Side-chain changes in a nanobody modelled against a Rhodobacterales monooxygenase

The starting design was a 114-residue nanobody (VHH) set against a largely helical surface of an antibiotic biosynthesis monooxygenase from Rhodobacterales. All structures and binding effects described here were computed, and none was measured.

Target: MIYLVAMHRAHPGCEGVLKQSLVALIAPTRAEAGCIRYELHEARGHPGRFLFYEVWETQAHLDAHAASAHLAAYNETSRDWIAATELLPLDFVA

Starting design: QVQLVETGGGLVQPGGSLRLSCTASGFTVRDNYMTWYRQAPGKQRELVAVIYANSDRTNYTDSVRGRFTISRDNTKNMVYLQMNSLKPEDTAVYYCNVVGNDSWGQGTQVTVSS

Structure prediction before any mutation:
Amino acid sequence: MIYLVAMHRAHPGCEGVLKQSLVALIAPTRAEAGCIRYELHEARGHPGRFLFYEVWETQAHLDAHAASAHLAAYNETSRDWIAATELLPLDFVA
Amino acid sequence: QVQLVETGGGLVQPGGSLRLSCTASGFTVRDNYMTWYRQAPGKQRELVAVIYANSDRTNYTDSVRGRFTISRDNTKNMVYLQMNSLKPEDTAVYYCNVVGNDSWGQGTQVTVSS
């Protein structure tokens, strides 16, 4: 099991367009082999600060996700909307 | 299925104008952030303009601000790019897209002669 959090912060004025682009990743990502959880949240009181909570069966599944067509298309355009990205790999505790 | 078809490109002299059209199907342009991108030979595809979902708010890349206007016709489910004061550096294939879509149409070629 691979656990991670991906955090994205929109440029000012890009909160809605980033939200639309991130929501569009949900269905195709959840359909991928080895995708256990793929959940998007927006920070309460902080429009444009988004968090994915992700659980993948294996590292190979996560690597295949990183190479997917839908993620490649998202990466090509997401730099127009995103001010900052932080990826936090996690160890399961409880 | 989401489809986007770009038309209206052509050859134009510097200082000229063109209006590009984007016919959308499989979704409603009113409810979505809609974009124009362009790609010149040997360069990365770049954002040109965006029109906001459920709004007339727009934004542009600096190199086209004041010369290009993005608009939509919700009754025809179409998006437009009015391009004025065209320059040779505007030569590119132009693509419209809905934000979040993972594929591109064939685009429409705009060539501004030097």

Numbering runs sequentially along each chain, without an antibody scheme. The binder's Asn32 and Tyr33 (CDR1) and Val99 (CDR3) gathered around target Gln20, while its Tyr52 (CDR2) reached target Gly13 and its Asp102 (CDR3) rested on target His70. Binder Thr35 and framework residues Tyr37, Arg45, Leu47 and Trp104 covered a second patch, made of target Glu76, Thr77, Asp80 and Trp81. Each step was made on the working design, the best obtained up to that point.

Step 1. With R57T, the binder was predicted to grip the target far worse. Arg57 in CDR2 had only grazed target Gly13, yet the threonine variant could not be docked with confidence. So small a contact did not explain the loss, and the starting design was kept.

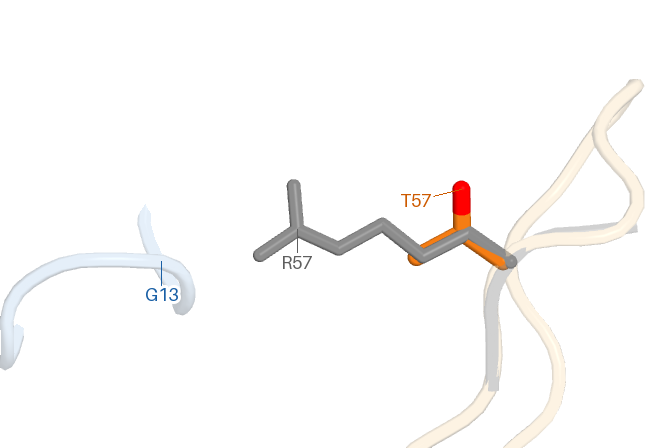
R57T overlaid on the earlier pose near target Gly13, with the old side chain gray, the new one orange and target residues blue. The close-ups each come from a single predicted structure, whose polar contacts are dashed; only those that persist from model to model count as bonds in the text.

Step 2. For R30G, Y33F, Y52D and D102G together, the computed verdict was an improved binder. In CDR1, position 30 had no stable contact before or after, and Phe33 kept the tyrosine's packing on target Gly16, Val17 and Gln20 and its backbone hydrogen bond to Gln20. Asp52 gave up the tyrosine's hydrogen bond to the target's Gly13 backbone, and Gly102 traded packing on target His70 for a light touch on Ala73. No single change could be credited, and all four entered the working design.

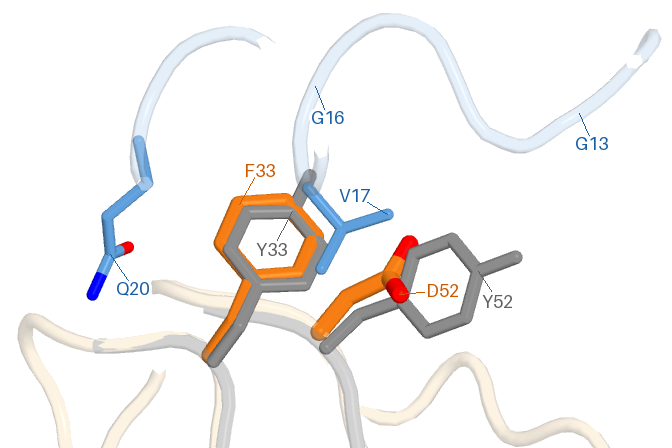
Y33F and Y52D with target Gly13, Gly16, Val17 and Gln20.

Step 3. When the binder took on V99W, its predicted engagement was severely impaired. Val99 had nestled against target Val17, Gln20 and Ser21, with a backbone hydrogen bond to Gln20. Tryptophan gave no reliable pose, probably because its large ring did not fit there, and valine stayed.

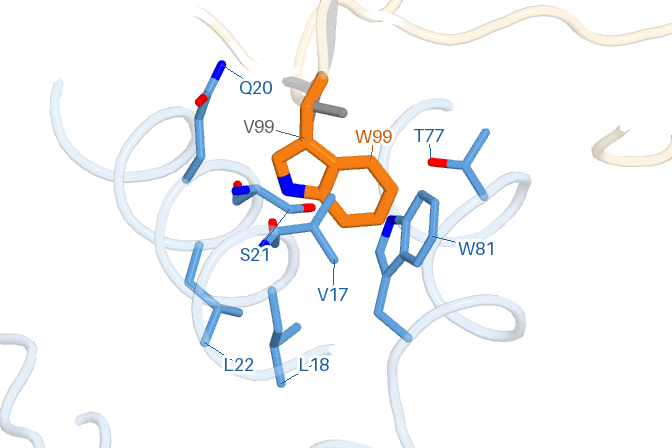
V99W overlaid on the earlier pose among target Val17, Leu18, Gln20, Ser21, Leu22, Thr77 and Trp81.

Step 4. G100E appeared to leave the modelled affinity far lower. Gly100 in CDR3 had skimmed target Ser21 and Ala24, and the glutamate variant found no convincing placement. A charged side chain may have lacked room so close to the helix, and the change was dropped.

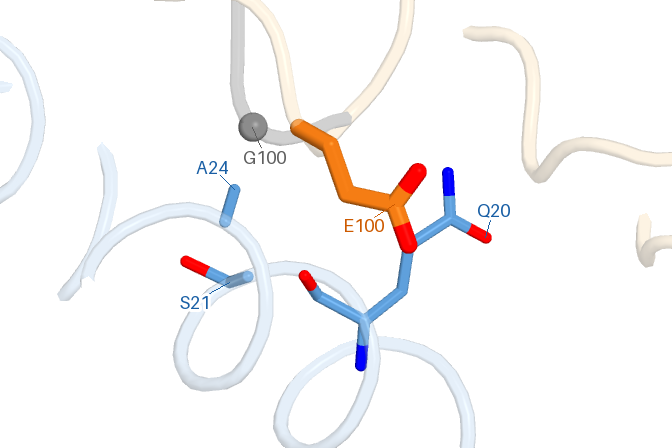
G100E overlaid on the earlier pose beside target Gln20, Ser21 and Ala24.

Step 5. Once R57I was made, the binder was expected to bind far worse. Arg57 had no lasting target contact in this working design, yet isoleucine left the pose uncertain and was discarded. Like threonine, it branches at the beta carbon, which may have disturbed the shape of CDR2.

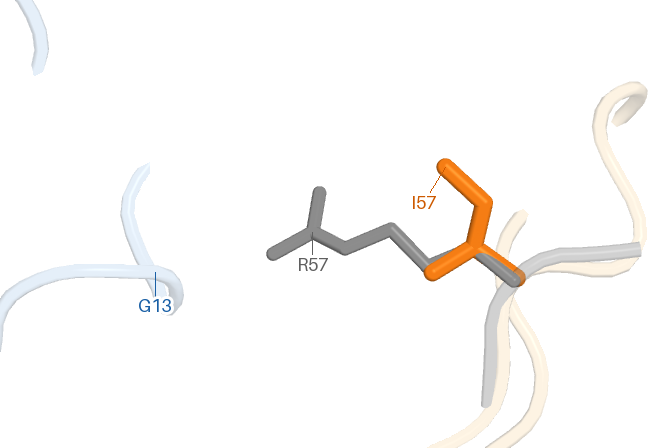
R57I overlaid on the earlier pose near target Gly13.

Step 6. With F33L, the predicted grip was far weaker. The ring of Phe33 had lain across target Gly16, Val17 and Gln20, whereas leucine yielded no dependable complex. Hydrophobicity alone seemed insufficient on a surface where glycine leaves room for a flat ring, and phenylalanine was retained.

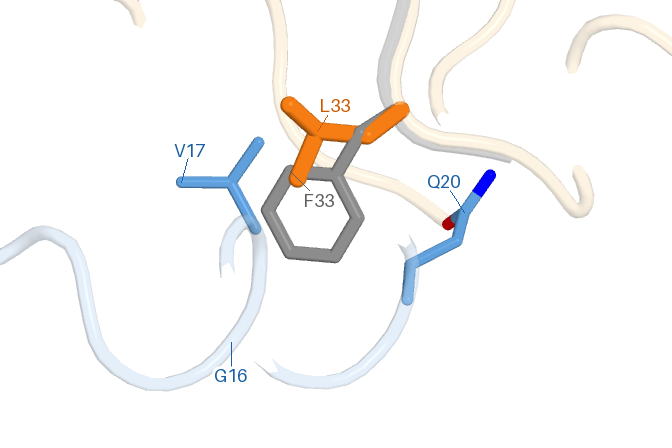
F33L overlaid on the earlier pose against target Gly16, Val17 and Gln20.

Step 7. The G100I variant was computed to be a greatly impaired binder. The glycine's close approach to target Ser21 and Ala24 gave way to an unresolved pose. Since charged and nonpolar replacements had both failed, bulk or lost backbone freedom was the likelier cause, and Gly100 remained.

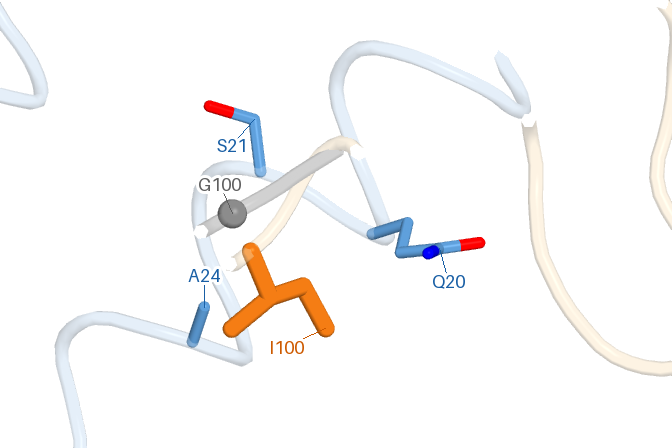
G100I overlaid on the earlier pose beside target Gln20, Ser21 and Ala24.

Step 8. On taking V98I, the binder was predicted to engage the target far less well. Val98 in CDR3 had only brushed target Gln20, but one extra methylene group left no trustworthy pose. The contacts offered little explanation, although tight packing at the base of the loop was possible. The change was not kept.

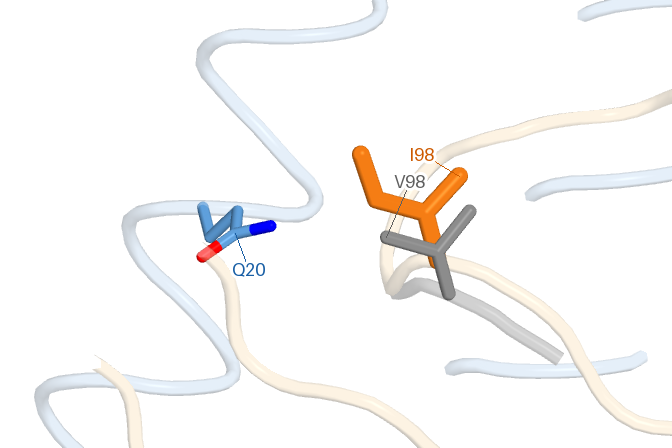
V98I near target Gln20.

Step 9. R57H seemed to leave the computed affinity about where it was. Neither arginine nor histidine held a stable target contact. Histidine is polar and lacks a beta branch, which may explain why it was tolerated where threonine and isoleucine were not. The working design kept Arg57.

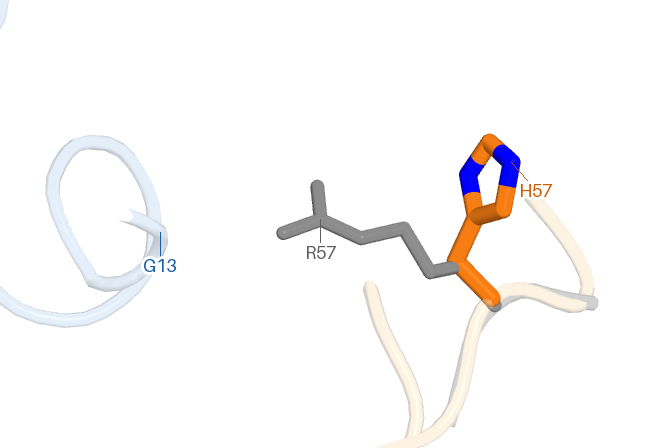
R57H near target Gly13.

Step 10. When N32D, F33V, V99N and G102N were made together, the binder was predicted to bind far worse. Asn32, Phe33 and Val99 had all hydrogen-bonded to target Gln20, the latter two also packing on Val17, while Gly102 had grazed target Ala73. The variant had no credible pose. Losing nonpolar packing around Gln20 was a plausible cause, but no one change could be blamed, and none was adopted.

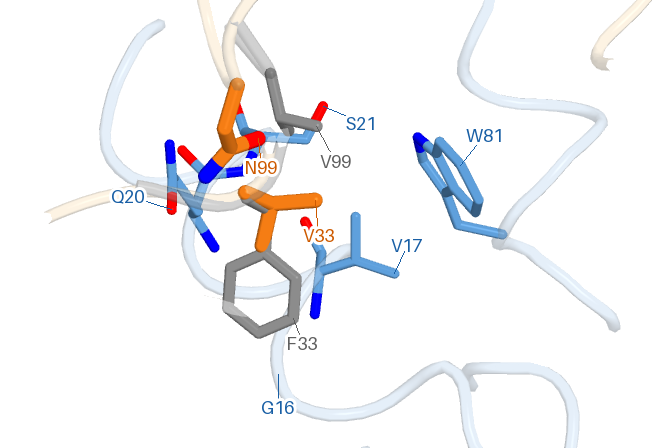
V99N and F33V overlaid on the earlier pose with target Gly16, Val17, Gln20, Ser21 and Trp81.

Step 11. With D56G, the binder was modelled as gripping the target better. This CDR2 position made no stable target contact with either residue, and elsewhere a backbone hydrogen bond between binder Arg45 and target Arg79 disappeared. The contacts did not account for the gain, though glycine may have eased a turn in the loop. Gly56 joined the working design.

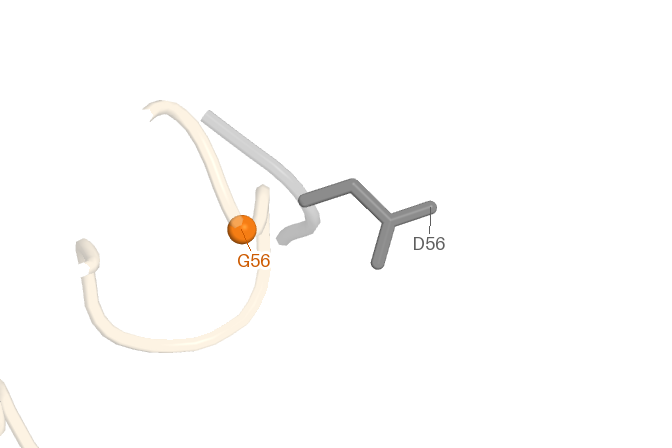
D56G, with no target residue close enough to be drawn.

Step 12. For A53P, the predicted verdict was an improved binder. Neither alanine nor proline at this CDR2 position engaged the target steadily, so the benefit was presumably indirect. Proline restricts the backbone and may have held the loop in a useful shape. Pro53 was carried forward.

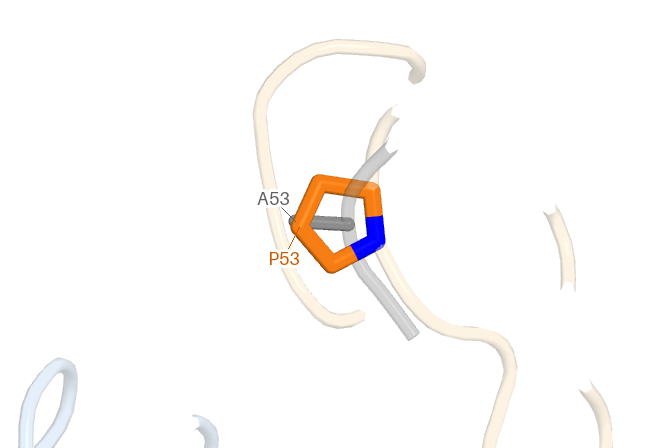
A53P, with no target residue close enough to be drawn.

Step 13. When the binder took on F33H, its expected engagement was impaired. Histidine preserved the packing on target Gly16, Val17 and Gln20 and the backbone hydrogen bond, and even added a second hydrogen bond to Gln20. That bond apparently did not compensate for a smaller, more polar ring against Val17, and Phe33 stayed.

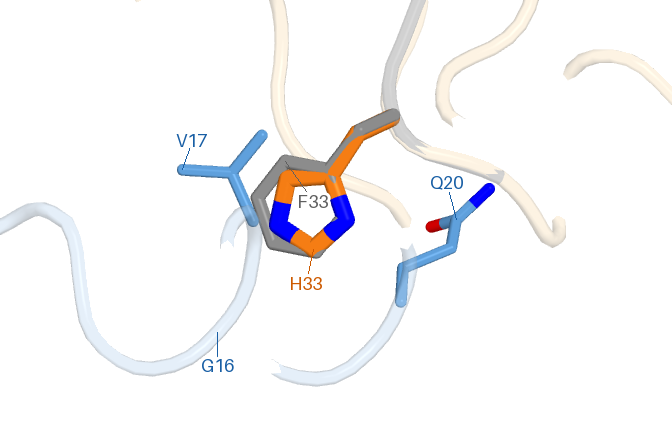
F33H against target Gly16, Val17 and Gln20.

Step 14. G100I, now on the design with Gly56 and Pro53, left the predicted affinity far lower. Glycine had still skimmed target Ser21 and Ala24, and isoleucine again gave no reliable pose. The CDR2 changes had evidently not relaxed the restriction here, so glycine was kept.

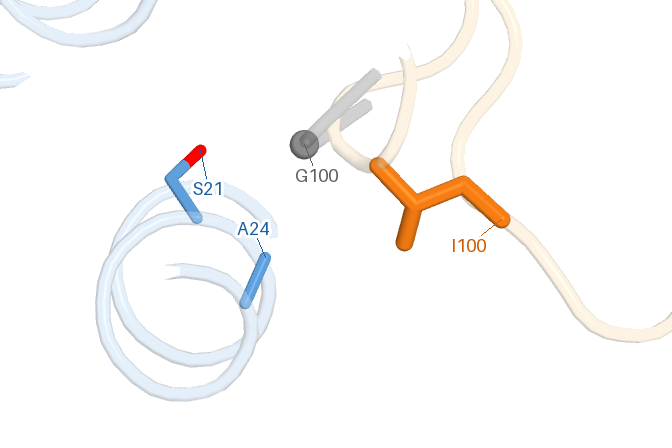
G100I beside target Ser21 and Ala24.

Step 15. With R57K made, the binder was expected to bind about equally well. By this stage Arg57 hydrogen-bonded to the backbone of target Gly13, whereas lysine made no stable contact. The bond therefore seemed to contribute little, and another polar residue without a beta branch sufficed. Arg57 remained in the working design.

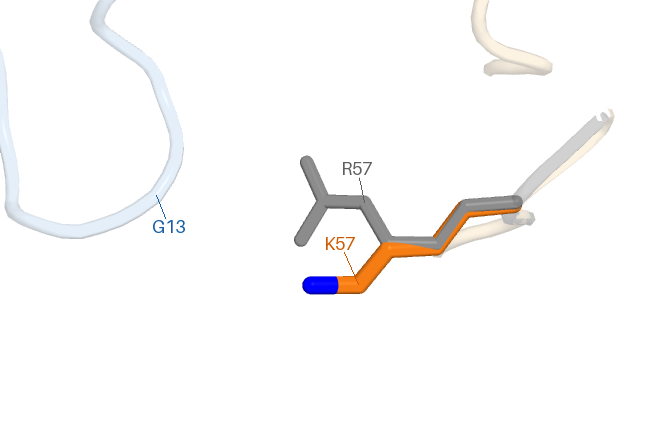
R57K near target Gly13.

Step 16. With F33L on the current working design, the computed grip was far weaker. Phenylalanine's packing on target Gly16, Val17 and Gln20 was again replaced by an uncertain pose. Leucine had fared worse than histidine, suggesting that a flat ring mattered more than nonpolar character alone. The change was discarded.

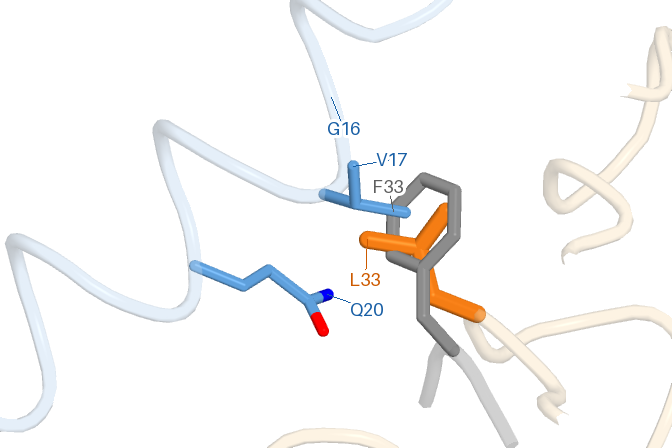
F33L against target Gly16, Val17 and Gln20.

Step 17. The D52Y variant was predicted to be a greatly impaired binder. Asp52 had no stable target contact. The restored tyrosine hydrogen-bonded to the backbone of target Gly13, while binder Arg57 lost its bond to that backbone. This exchange hardly explained the drop, since R57K had shed the same bond without evident cost. Tyrosine may instead have suited the altered CDR2 poorly, and Asp52 was kept.

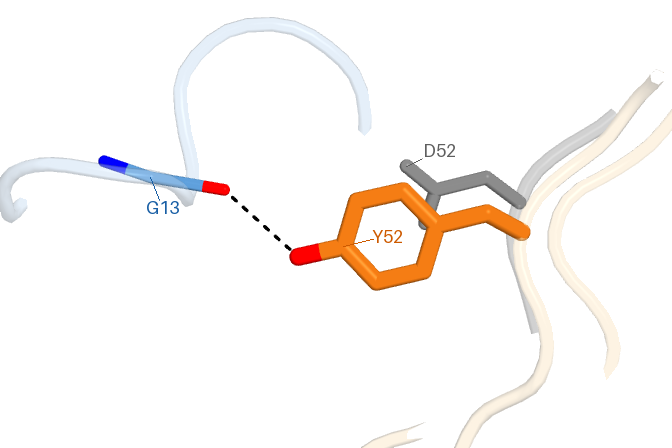
D52Y near target Gly13.

The best design overall came from step 12 and carried R30G, Y33F, Y52D, A53P, D56G and D102G. It had a confidently modelled interface and was predicted to bind far better than the starting design.

Final design: QVQLVETGGGLVQPGGSLRLSCTASGFTVGDNFMTWYRQAPGKQRELVAVIDPNSGRTNYTDSVRGRFTISRDNTKNMVYLQMNSLKPEDTAVYYCNVVGNGSWGQGTQVTVSS

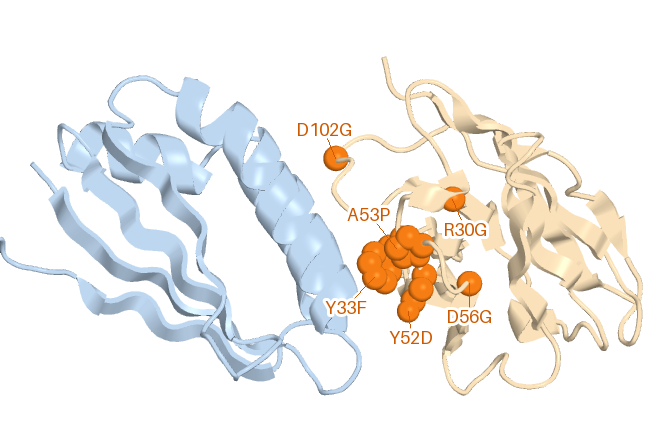
The whole final complex, with the target pale blue, the binder pale orange and side chains that differ from the start as orange spheres.

The predictions favored a binder centered on target Gln20, held by hydrogen bonds from Asn32 and the backbones of residues 33 and 99. Binder position 33 did best with a nonpolar aromatic ring over target Gly16 and Val17. Position 99 suited a compact valine, which in the final design packed on target Val17, Gln20, Ser21 and Trp81, with Val98 and Gly100 on either side.

On the second patch, binder Tyr37 and Trp104 packed on target Thr77, Tyr37 and Leu47 met target Asp80, and Arg45 formed a salt bridge with target Glu76. These framework residues were never varied, so their requirements remained unknown. In CDR2, the predictions favored Asp52, Pro53 and Gly56, none in stable contact with the target, and arginine, lysine or histidine at 57. They argued against added bulk at 98 to 100, leucine or histidine at 33, beta-branched residues at 57, and restoring tyrosine at 52 for the sake of a hydrogen bond.